# Side-chain changes at the interface of a minibinder and an editing domain

The target is a threonyl-tRNA synthetase editing domain-containing protein.

Target sequence: MKTIRIITSYVKFPFALNRKKVKIMRALLFHCKNYGVKIDRMSDRPKDITPEEVQEKEQNCKDCVVALVTVEKNDDIEKTSSGLSEEVAKMCQDVGHKNVVILPFAHLSNNLAKAKDGIKIVSLIEEGLKKEFNVMRAHFGSHKELLLDIYGHPGNARYREF

Starting binder sequence: GIIHALRYVKDHGGDRRINVRLLLGGLTFDFPNLTPDQFRLLMQKLVKLMNNLPKTPEEAERRVREIWAEAEREAEEIRRAQ

Backbone model:
Amino acid sequence: MKTIRIITSYVKFPFALNRKKVKIMRALLFHCKNYGVKIDRMSDRPKDITPEEVQEKEQNCKDCVVALVTVEKNDDIEKTSSGLSEEVAKMCQDVGHKNVVILPFAHLSNNLAKAKDGIKIVSLIEEGLKKEFNVMRAHFGSHKELLLDIYGHPGNARYREF
Amino acid sequence: GIIHALRYVKDHGGDRRINVRLLLGGLTFDFPNLTPDQFRLLMQKLVKLMNNLPKTPEEAERRVREIWAEAEREAEEIRRAQ
């Protein structure tokens, strides 16, 4: 029964010394003046499923909320998809935008879900948000070059775990 | 403020790496070949900075350097504990 949280400076990220067994989906949310992505190449690792067909090598969106989403092993599909959808909707309301970009993103965790589960959770988020928002989803299964031009105000950037 | 991020994935035995270029306060900061722990910790701290932006380029440079030093150290602690 050991939980350690240390706060020793004016800017500090608390962390626990003992890791939880439960995995947590992670996301970064940004209020962007401009979002752009260019697909660099397809992933060359074996996958649970075939990567999605690429329709366009580039996507762009202005005045949007961009969510970079990392799905981890054993993420609860309903909990994480509804949780992130609520946070995206809240940010859209806070900043007054209806444009949303959902970007599957592998770099917030060492413990990634299988591609099949990742696609399912991201698709549920997209479907839920499309009821109220203009949703664009970035290609799943490719290496990307990403540009984020983020507005400079409080509330412009958020980190979330579910 | 303008933030640019350049991303590519390089699989080195299961580790995924990303390059980040941050433009803030007229300055450019490059963070090459970040591991997921380094990237996550860097971004968690940068999110806090972005919510309370430095008023001068000099303060921005100091704060970003401090944030990276903290993130790098914390990521190494996680690596050693594994």
């Amino acid at each position: 029964m050991k939980t350690i949280r240390i706060i020793t400076s004016y800017v500090k990220f608390p962390f626990a010394l003992n890791r939880k067994k439960v995995k947590i989906m992670r996301a970064l949310l940004f209020h962007c003046k401009n979002y752009g992505v260019k697909i660099d190449r397809m992933s060359d690792r074996p996958k649970d499923i075939t990567p999605e067909e690429v329709q366009e090598k580039e996507q762009n969106c202005k005045d949007c909320v961009v969510a970079l989403v990392t799905v981890e092993k054993n993420d609860d599909i309903e909990k994480t998809s509804s949780g992130l959808s609520e946070e995206v909707a809240k940010m859209c309301q806070d900043v007054g935008h209806k444009n949303v970009v959902i970007l599957p993103f592998a770099h917030l965790s060492n413990n990634l879900a299988k591609a099949k589960d990742g696609i399912k959770i991201v698709s549920l988020i997209e479907e839920g948000l499309k009821k109220e928002f203009n949703v664009m989803r970035a290609h799943f299964g490719s290496h990307k070059e990403l540009l984020l031009d983020i507005y400079g105000h409080p509330g412009n950037a958020r980190y979330r775990e579910f | 403020g303008i933030i640019h991020a350049l991303r590519y994935v390089k699989d080195h035995g299961g580790d995924r790496r990303i390059n980040v270029r941050l433009l803030l306060g007229g300055l450019t900061f490059d963070f090459p070949n970040l591991t997921p722990d380094q990237f996550r910790l860097l971004m968690q701290k940068l999110v806090k900075l972005m919510n309370n932006l430095p008023k001068t380029p000099e303060e921005a440079e100091r704060r970003v350097r401090e944030i990276w030093a903290e993130a790098e150290r914390e990521a190494e602690e996680i690596r050693r504990a594994q």

All structures, and all effects of changes on binding, are computed rather than measured.

## The binder's first helix and second strand

The first candidate carries Phe39→Glu/Met50→Leu, and computed binding goes down sharply. In the starting binder, Phe39 rests against target Leu28, Phe105, His107 and Leu108. Glutamate hydrogen-bonds to His107 but loses the leucines, binder residue 50 loses target Phe30 and Asn156, and the binder shifts. A charge in this largely nonpolar patch is probably costly, although either change could be responsible.

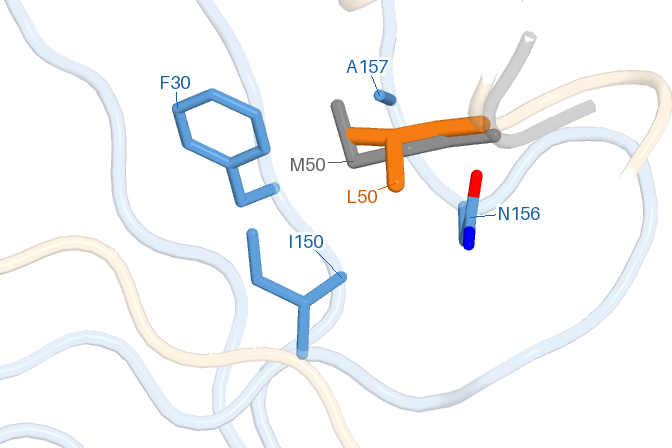
Met50→Leu beside target Phe30, Ile150, Asn156 and Ala157, with the old side chain gray, the new one orange and target residues blue. The close-ups each come from a single predicted structure, whose polar contacts are dashed; the discussion ignores those that don't recur across predictions.

With Phe39→Tyr/Asn51→Phe, computed binding also goes far down. This candidate cannot be placed reliably on the target, so its contacts are unknown. Tyrosine adds a hydroxyl where nonpolar contacts dominated, and phenylalanine cannot reproduce binder Asn51's hydrogen bonds to the backbone of target Gly155 and Ala157. Either might explain the drop.

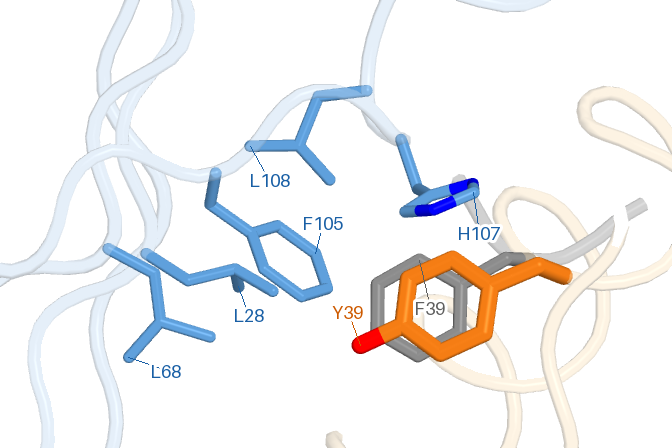
Phe39→Tyr with target Leu28, Leu68, Phe105, His107 and Leu108.

Ile18→Leu, in the second strand, leaves computed binding about the same. Leucine keeps contact with target His107 but loses Phe105, suggesting some tolerance for a differently branched side chain. The starting design remains the running best.

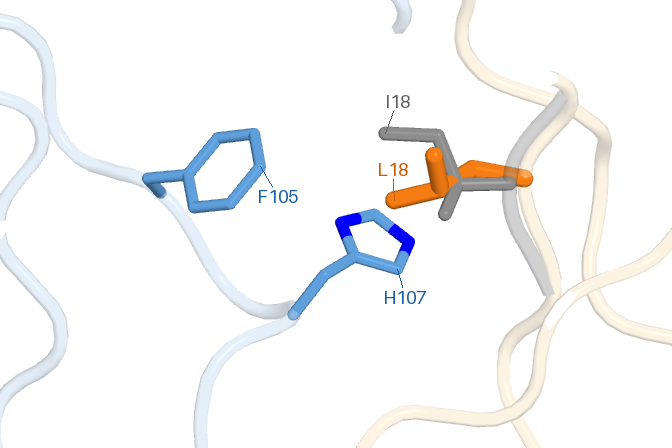
Ile18→Leu beside target Phe105 and His107.

## The first strand and the periphery

Ala5→Glu/Leu6→Phe alters the binder's first strand, and computed binding goes up. Leu6 only grazed target Leu146, whereas Phe6 lies against target Leu68, Phe105 and Leu146 and pairs with the Leu146 backbone. Binder Glu5 meets target Leu147, and the binder shifts, with Ile2 now bonding to the backbone of target Ile150. The larger ring plausibly fills a hydrophobic space and helps the strands pair, but neither change is tested alone. This candidate becomes the running best.

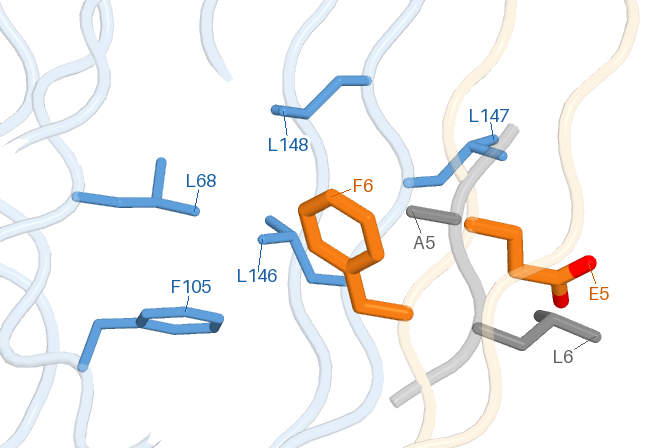
Ala5→Glu/Leu6→Phe with target Leu68, Phe105, Leu146, Leu147 and Leu148, the old binder overlaid on the new pose.

Computed binding holds steady with Gly13→Asp. Neither residue makes lasting contact with the target from this binder loop, so the added charge probably faces solvent. The change is not kept.

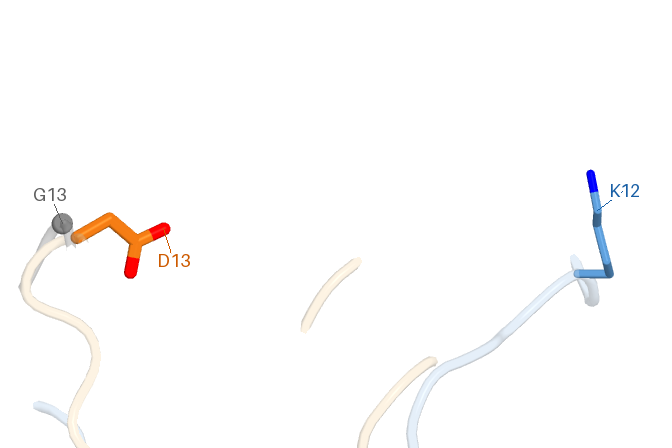
Gly13→Asp with target Lys12.

Asp30→Asn, in the third strand, also has little effect on computed binding and is set aside. Aspartate touches target Arg5 and pairs with the backbone of target Ile4 and Ile6, while asparagine has no stable partner. This pairing with the target's amino-terminal segment appears to contribute little.

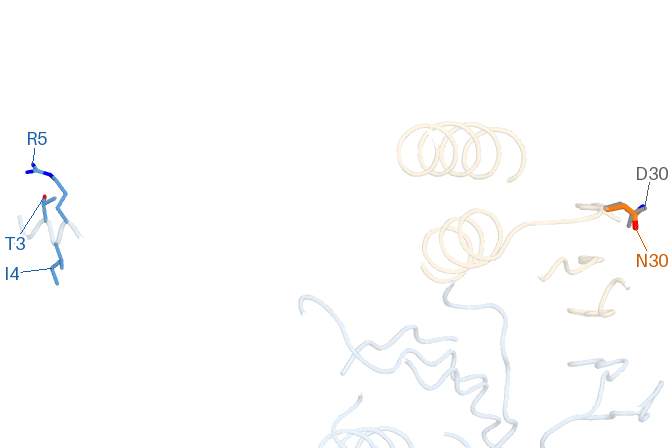
Asp30→Asn beside target Thr3, Ile4 and Arg5.

## The first helix and the binder's amino terminus

With Phe39→Trp, computed binding goes down. Tryptophan retains target Phe105, His107 and Leu108 but trades Leu28 for Leu68. Binder Arg16 also loses its hydrogen bonds to the backbone of target Ala106 and Ser109. The bulkier ring seems to disturb its surroundings, suggesting that this site needs the shape of phenylalanine as well as its nonpolar character.

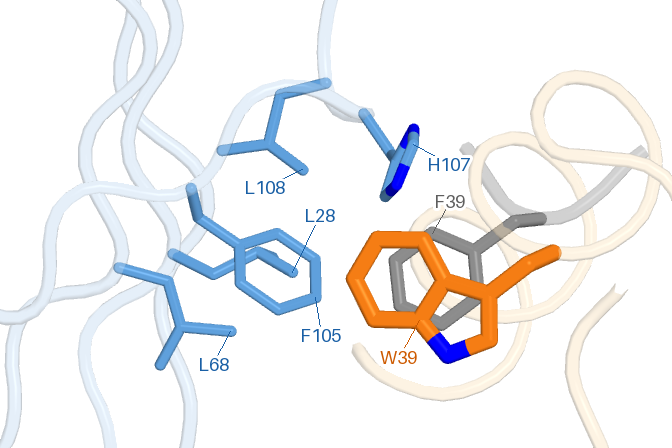
Phe39→Trp among target Leu28, Leu68, Phe105, His107 and Leu108.

Ile2→Leu/Leu34→Glu sends computed binding steeply down. Binder residue 2 keeps its backbone pairing with target Ile150. Loop residue 34, which only brushed target Thr8, now bonds through its backbone to target His107, and the binder shifts. Replacing a hydrophobic side chain with a charge may unsettle the loop, but the two changes are not separated.

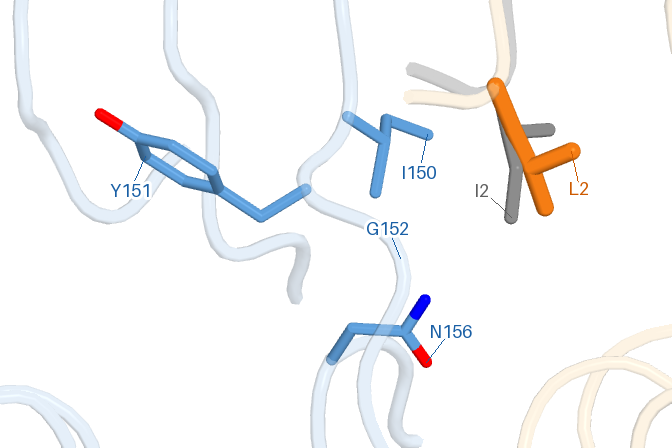
Ile2→Leu beside target Ile150, Tyr151, Gly152 and Asn156.

For Ile3→Leu/Gln38→Phe, computed binding goes down. Binder residue 3 still touches target Leu147 and Asp149, while residue 38 exchanges a glancing contact with target Ser9 for a fuller one with Tyr10. Binder Arg17 loses that tyrosine, and binder Met50 loses packing against target Asn156. These exchanges reveal no clear cause, and the running best stands.

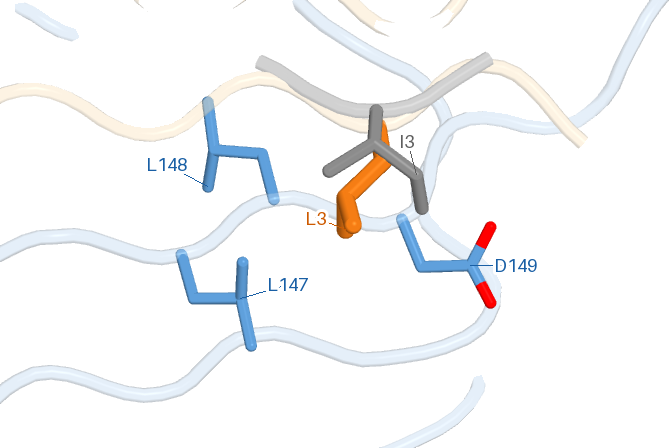
Ile3→Leu beside target Leu147, Leu148 and Asp149.

## The flanks of the interface

Arg79→Tyr, in the binder's second helix, leaves computed binding essentially unchanged and is not adopted. Both side chains lean on target Phe13, which apparently accepts either an aromatic ring or the long arm of arginine.

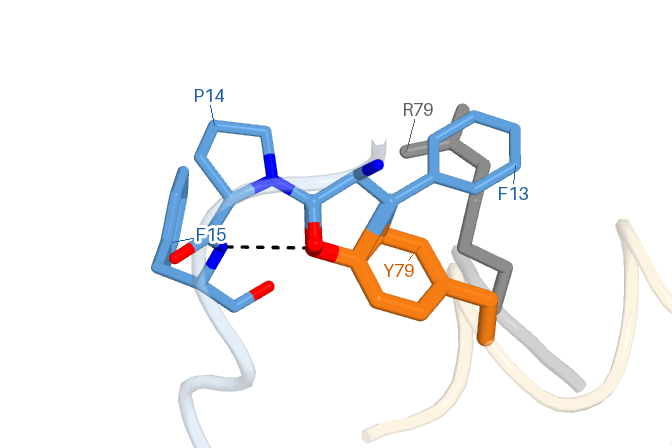
Arg79→Tyr with target Phe13, Pro14 and Phe15.

The Leu27→Glu/Glu61→Asp candidate roughly matches the running best in computed binding and does not replace it. Binder residues 27 and 61 lose their contacts with target Lys2 and Ile4, respectively. Again, the target's amino terminus seems to offer little.

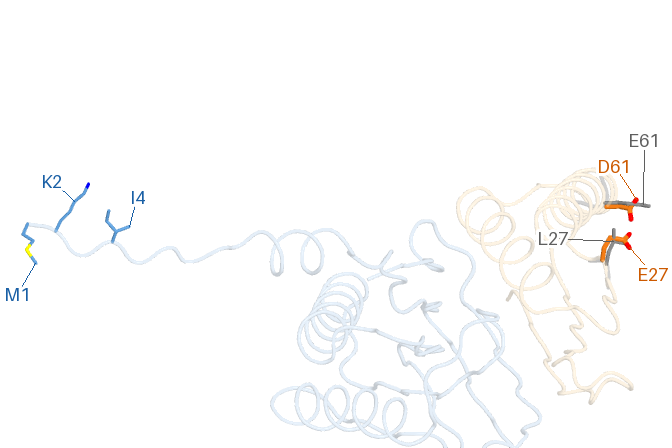
Leu27→Glu/Glu61→Asp with target Met1, Lys2 and Ile4.

Ile18→Leu returns on the current running best, and computed binding again stays level. As before, leucine touches target His107 and gives up Phe105 at no evident cost. Isoleucine is retained.

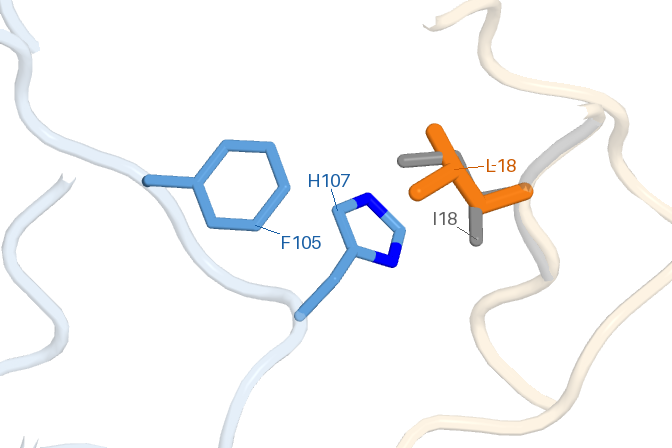
Ile18→Leu with target Phe105 and His107.

With Asp11→Pro, computed binding hardly moves. Aspartate has no steady partner here, and proline only skims target Arg41, while binder Arg16 gains contact with target His107. The loop appears to tolerate a more rigid residue, but the change is not carried forward.

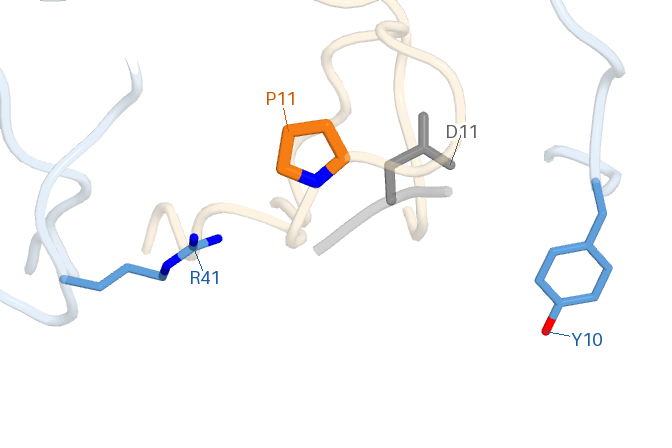
Asp11→Pro with target Tyr10 and Arg41.

Asp37→Glu makes no appreciable difference to computed binding and is dropped. The longer side chain loses the hydrogen bond to target Asn110 and only brushes that residue and target Phe13. Binder Arg16 bonds to Asn110 instead, which may compensate.

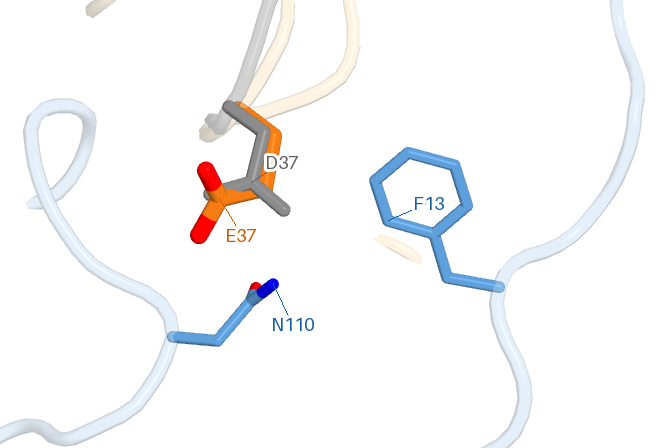
Asp37→Glu with target Phe13 and Asn110.

Combining Ile18→Leu/Phe31→Leu preserves computed binding, and neither change is kept. Binder residue 18 again loses target Phe105, and residue 31 loses target Ile6. New contacts from binder Pro36 to target His107 and from binder Met43 to target Phe30 may offset these losses.

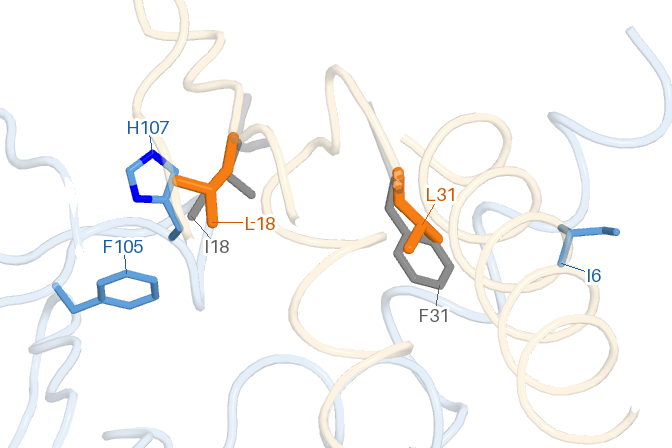
Ile18→Leu/Phe31→Leu with target Ile6, Phe105 and His107.

## The paired strands and the start of the first helix

With His4→Leu, computed binding goes up. Leucine preserves histidine's backbone pairing with target Leu148 and its contacts with target Leu148 and Ile150, and it also reaches target Phe30. A fully nonpolar side chain probably suits this hydrophobic cluster better than a polar imidazole does. The gain comes even though binder Ile3 and Glu5 lose target Leu147, and Glu5 now lies near the like charge of target Glu145. This candidate becomes the running best.

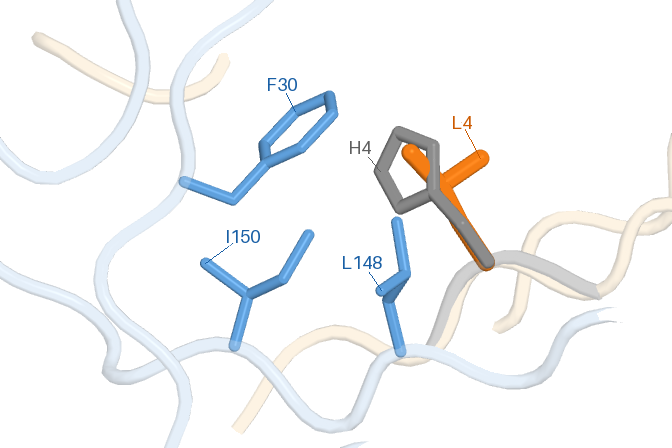
His4→Leu among target Phe30, Leu148 and Ile150.

Arg7→Lys/Tyr8→Asn leaves computed binding about where it was. Lysine touches target Glu145 without arginine's salt bridge. Asparagine loses the ring's contact with target Phe105, but hydrogen-bonds to target His107 and His143 and keeps the backbone pairing with Lys144. The new polar contacts may balance the losses, and the running best is unchanged.

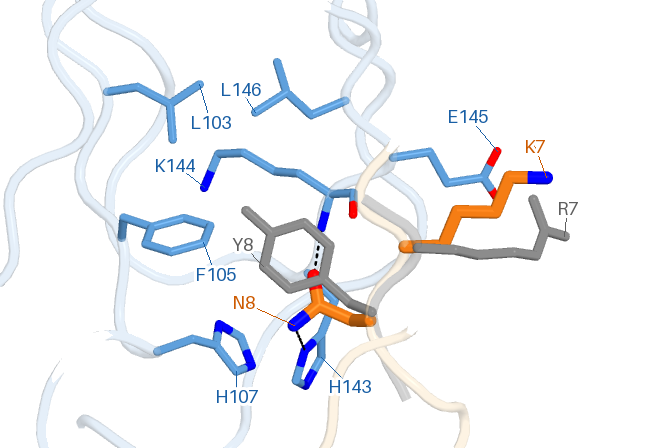
Arg7→Lys/Tyr8→Asn with target residues including Phe105, His107, His143, Lys144 and Glu145.

After Gln38→Glu, computed binding is much the same. Neither side chain engages the target consistently, which probably explains why the charge matters little. Glutamine stays.

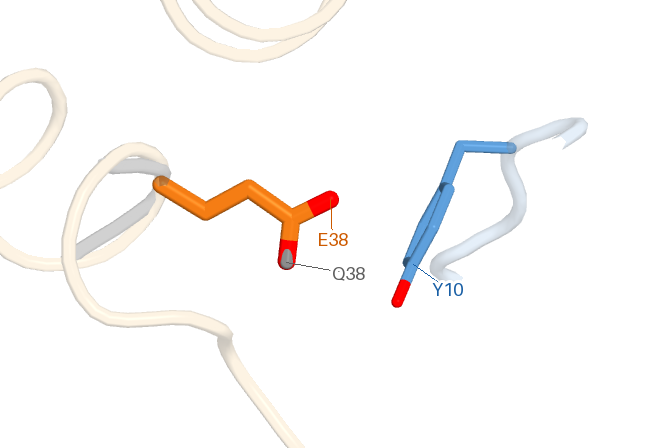
Gln38→Glu with target Tyr10, the old binder overlaid on the new pose.

## The whole interface

The best design overall carries His4→Leu/Ala5→Glu/Leu6→Phe. Its computed binding is up from the start, and its interface is predicted with confidence.

Final binder sequence: GIILEFRYVKDHGGDRRINVRLLLGGLTFDFPNLTPDQFRLLMQKLVKLMNNLPKTPEEAERRVREIWAEAEREAEEIRRAQ

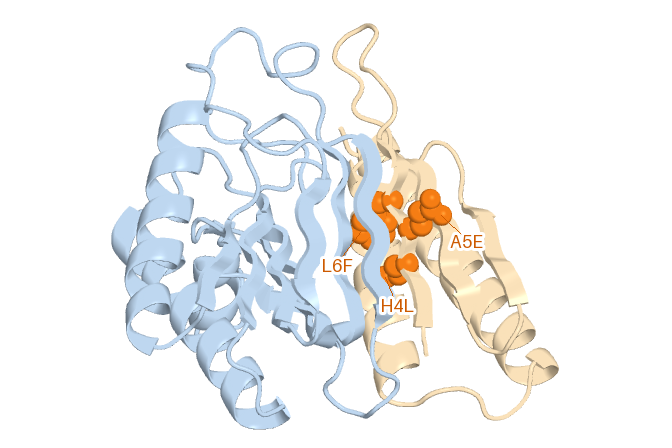
The final complex, with the target pale blue, the binder pale orange and side chains that differ from the start as orange spheres.

The predictions favor a binder strand whose residues 2, 4, 6 and 8 pair with the backbone of target Ile150, Leu148, Leu146 and Lys144. On that strand, they favor leucine at position 4, facing target Phe30, and phenylalanine at position 6, facing target Leu68 and Phe105, although Phe6 is tested only alongside Glu5. Position 8 appears to accept either aromatic packing or hydrogen bonding.

In the binder's first helix, the predictions favor phenylalanine at position 39, against target Leu28, Phe105, His107 and Leu108. The modelled interface also uses the binder's nonpolar Met43, Val47 and Met50, with hydrogen bonds from binder Gln44 to target Tyr159 and from binder Asn51 and loop residue Arg16 to the target backbone. None of these supporting positions is tested alone.

Replacing binder Phe39 is best avoided, since computed binding goes down in every candidate that does so. Ile2→Leu/Leu34→Glu and Ile3→Leu/Gln38→Phe are disfavored as pairs. Binder positions 11, 13, 18, 27, 30, 31, 37, 61 and 79 tolerate the changes tried, but offer no predicted gain.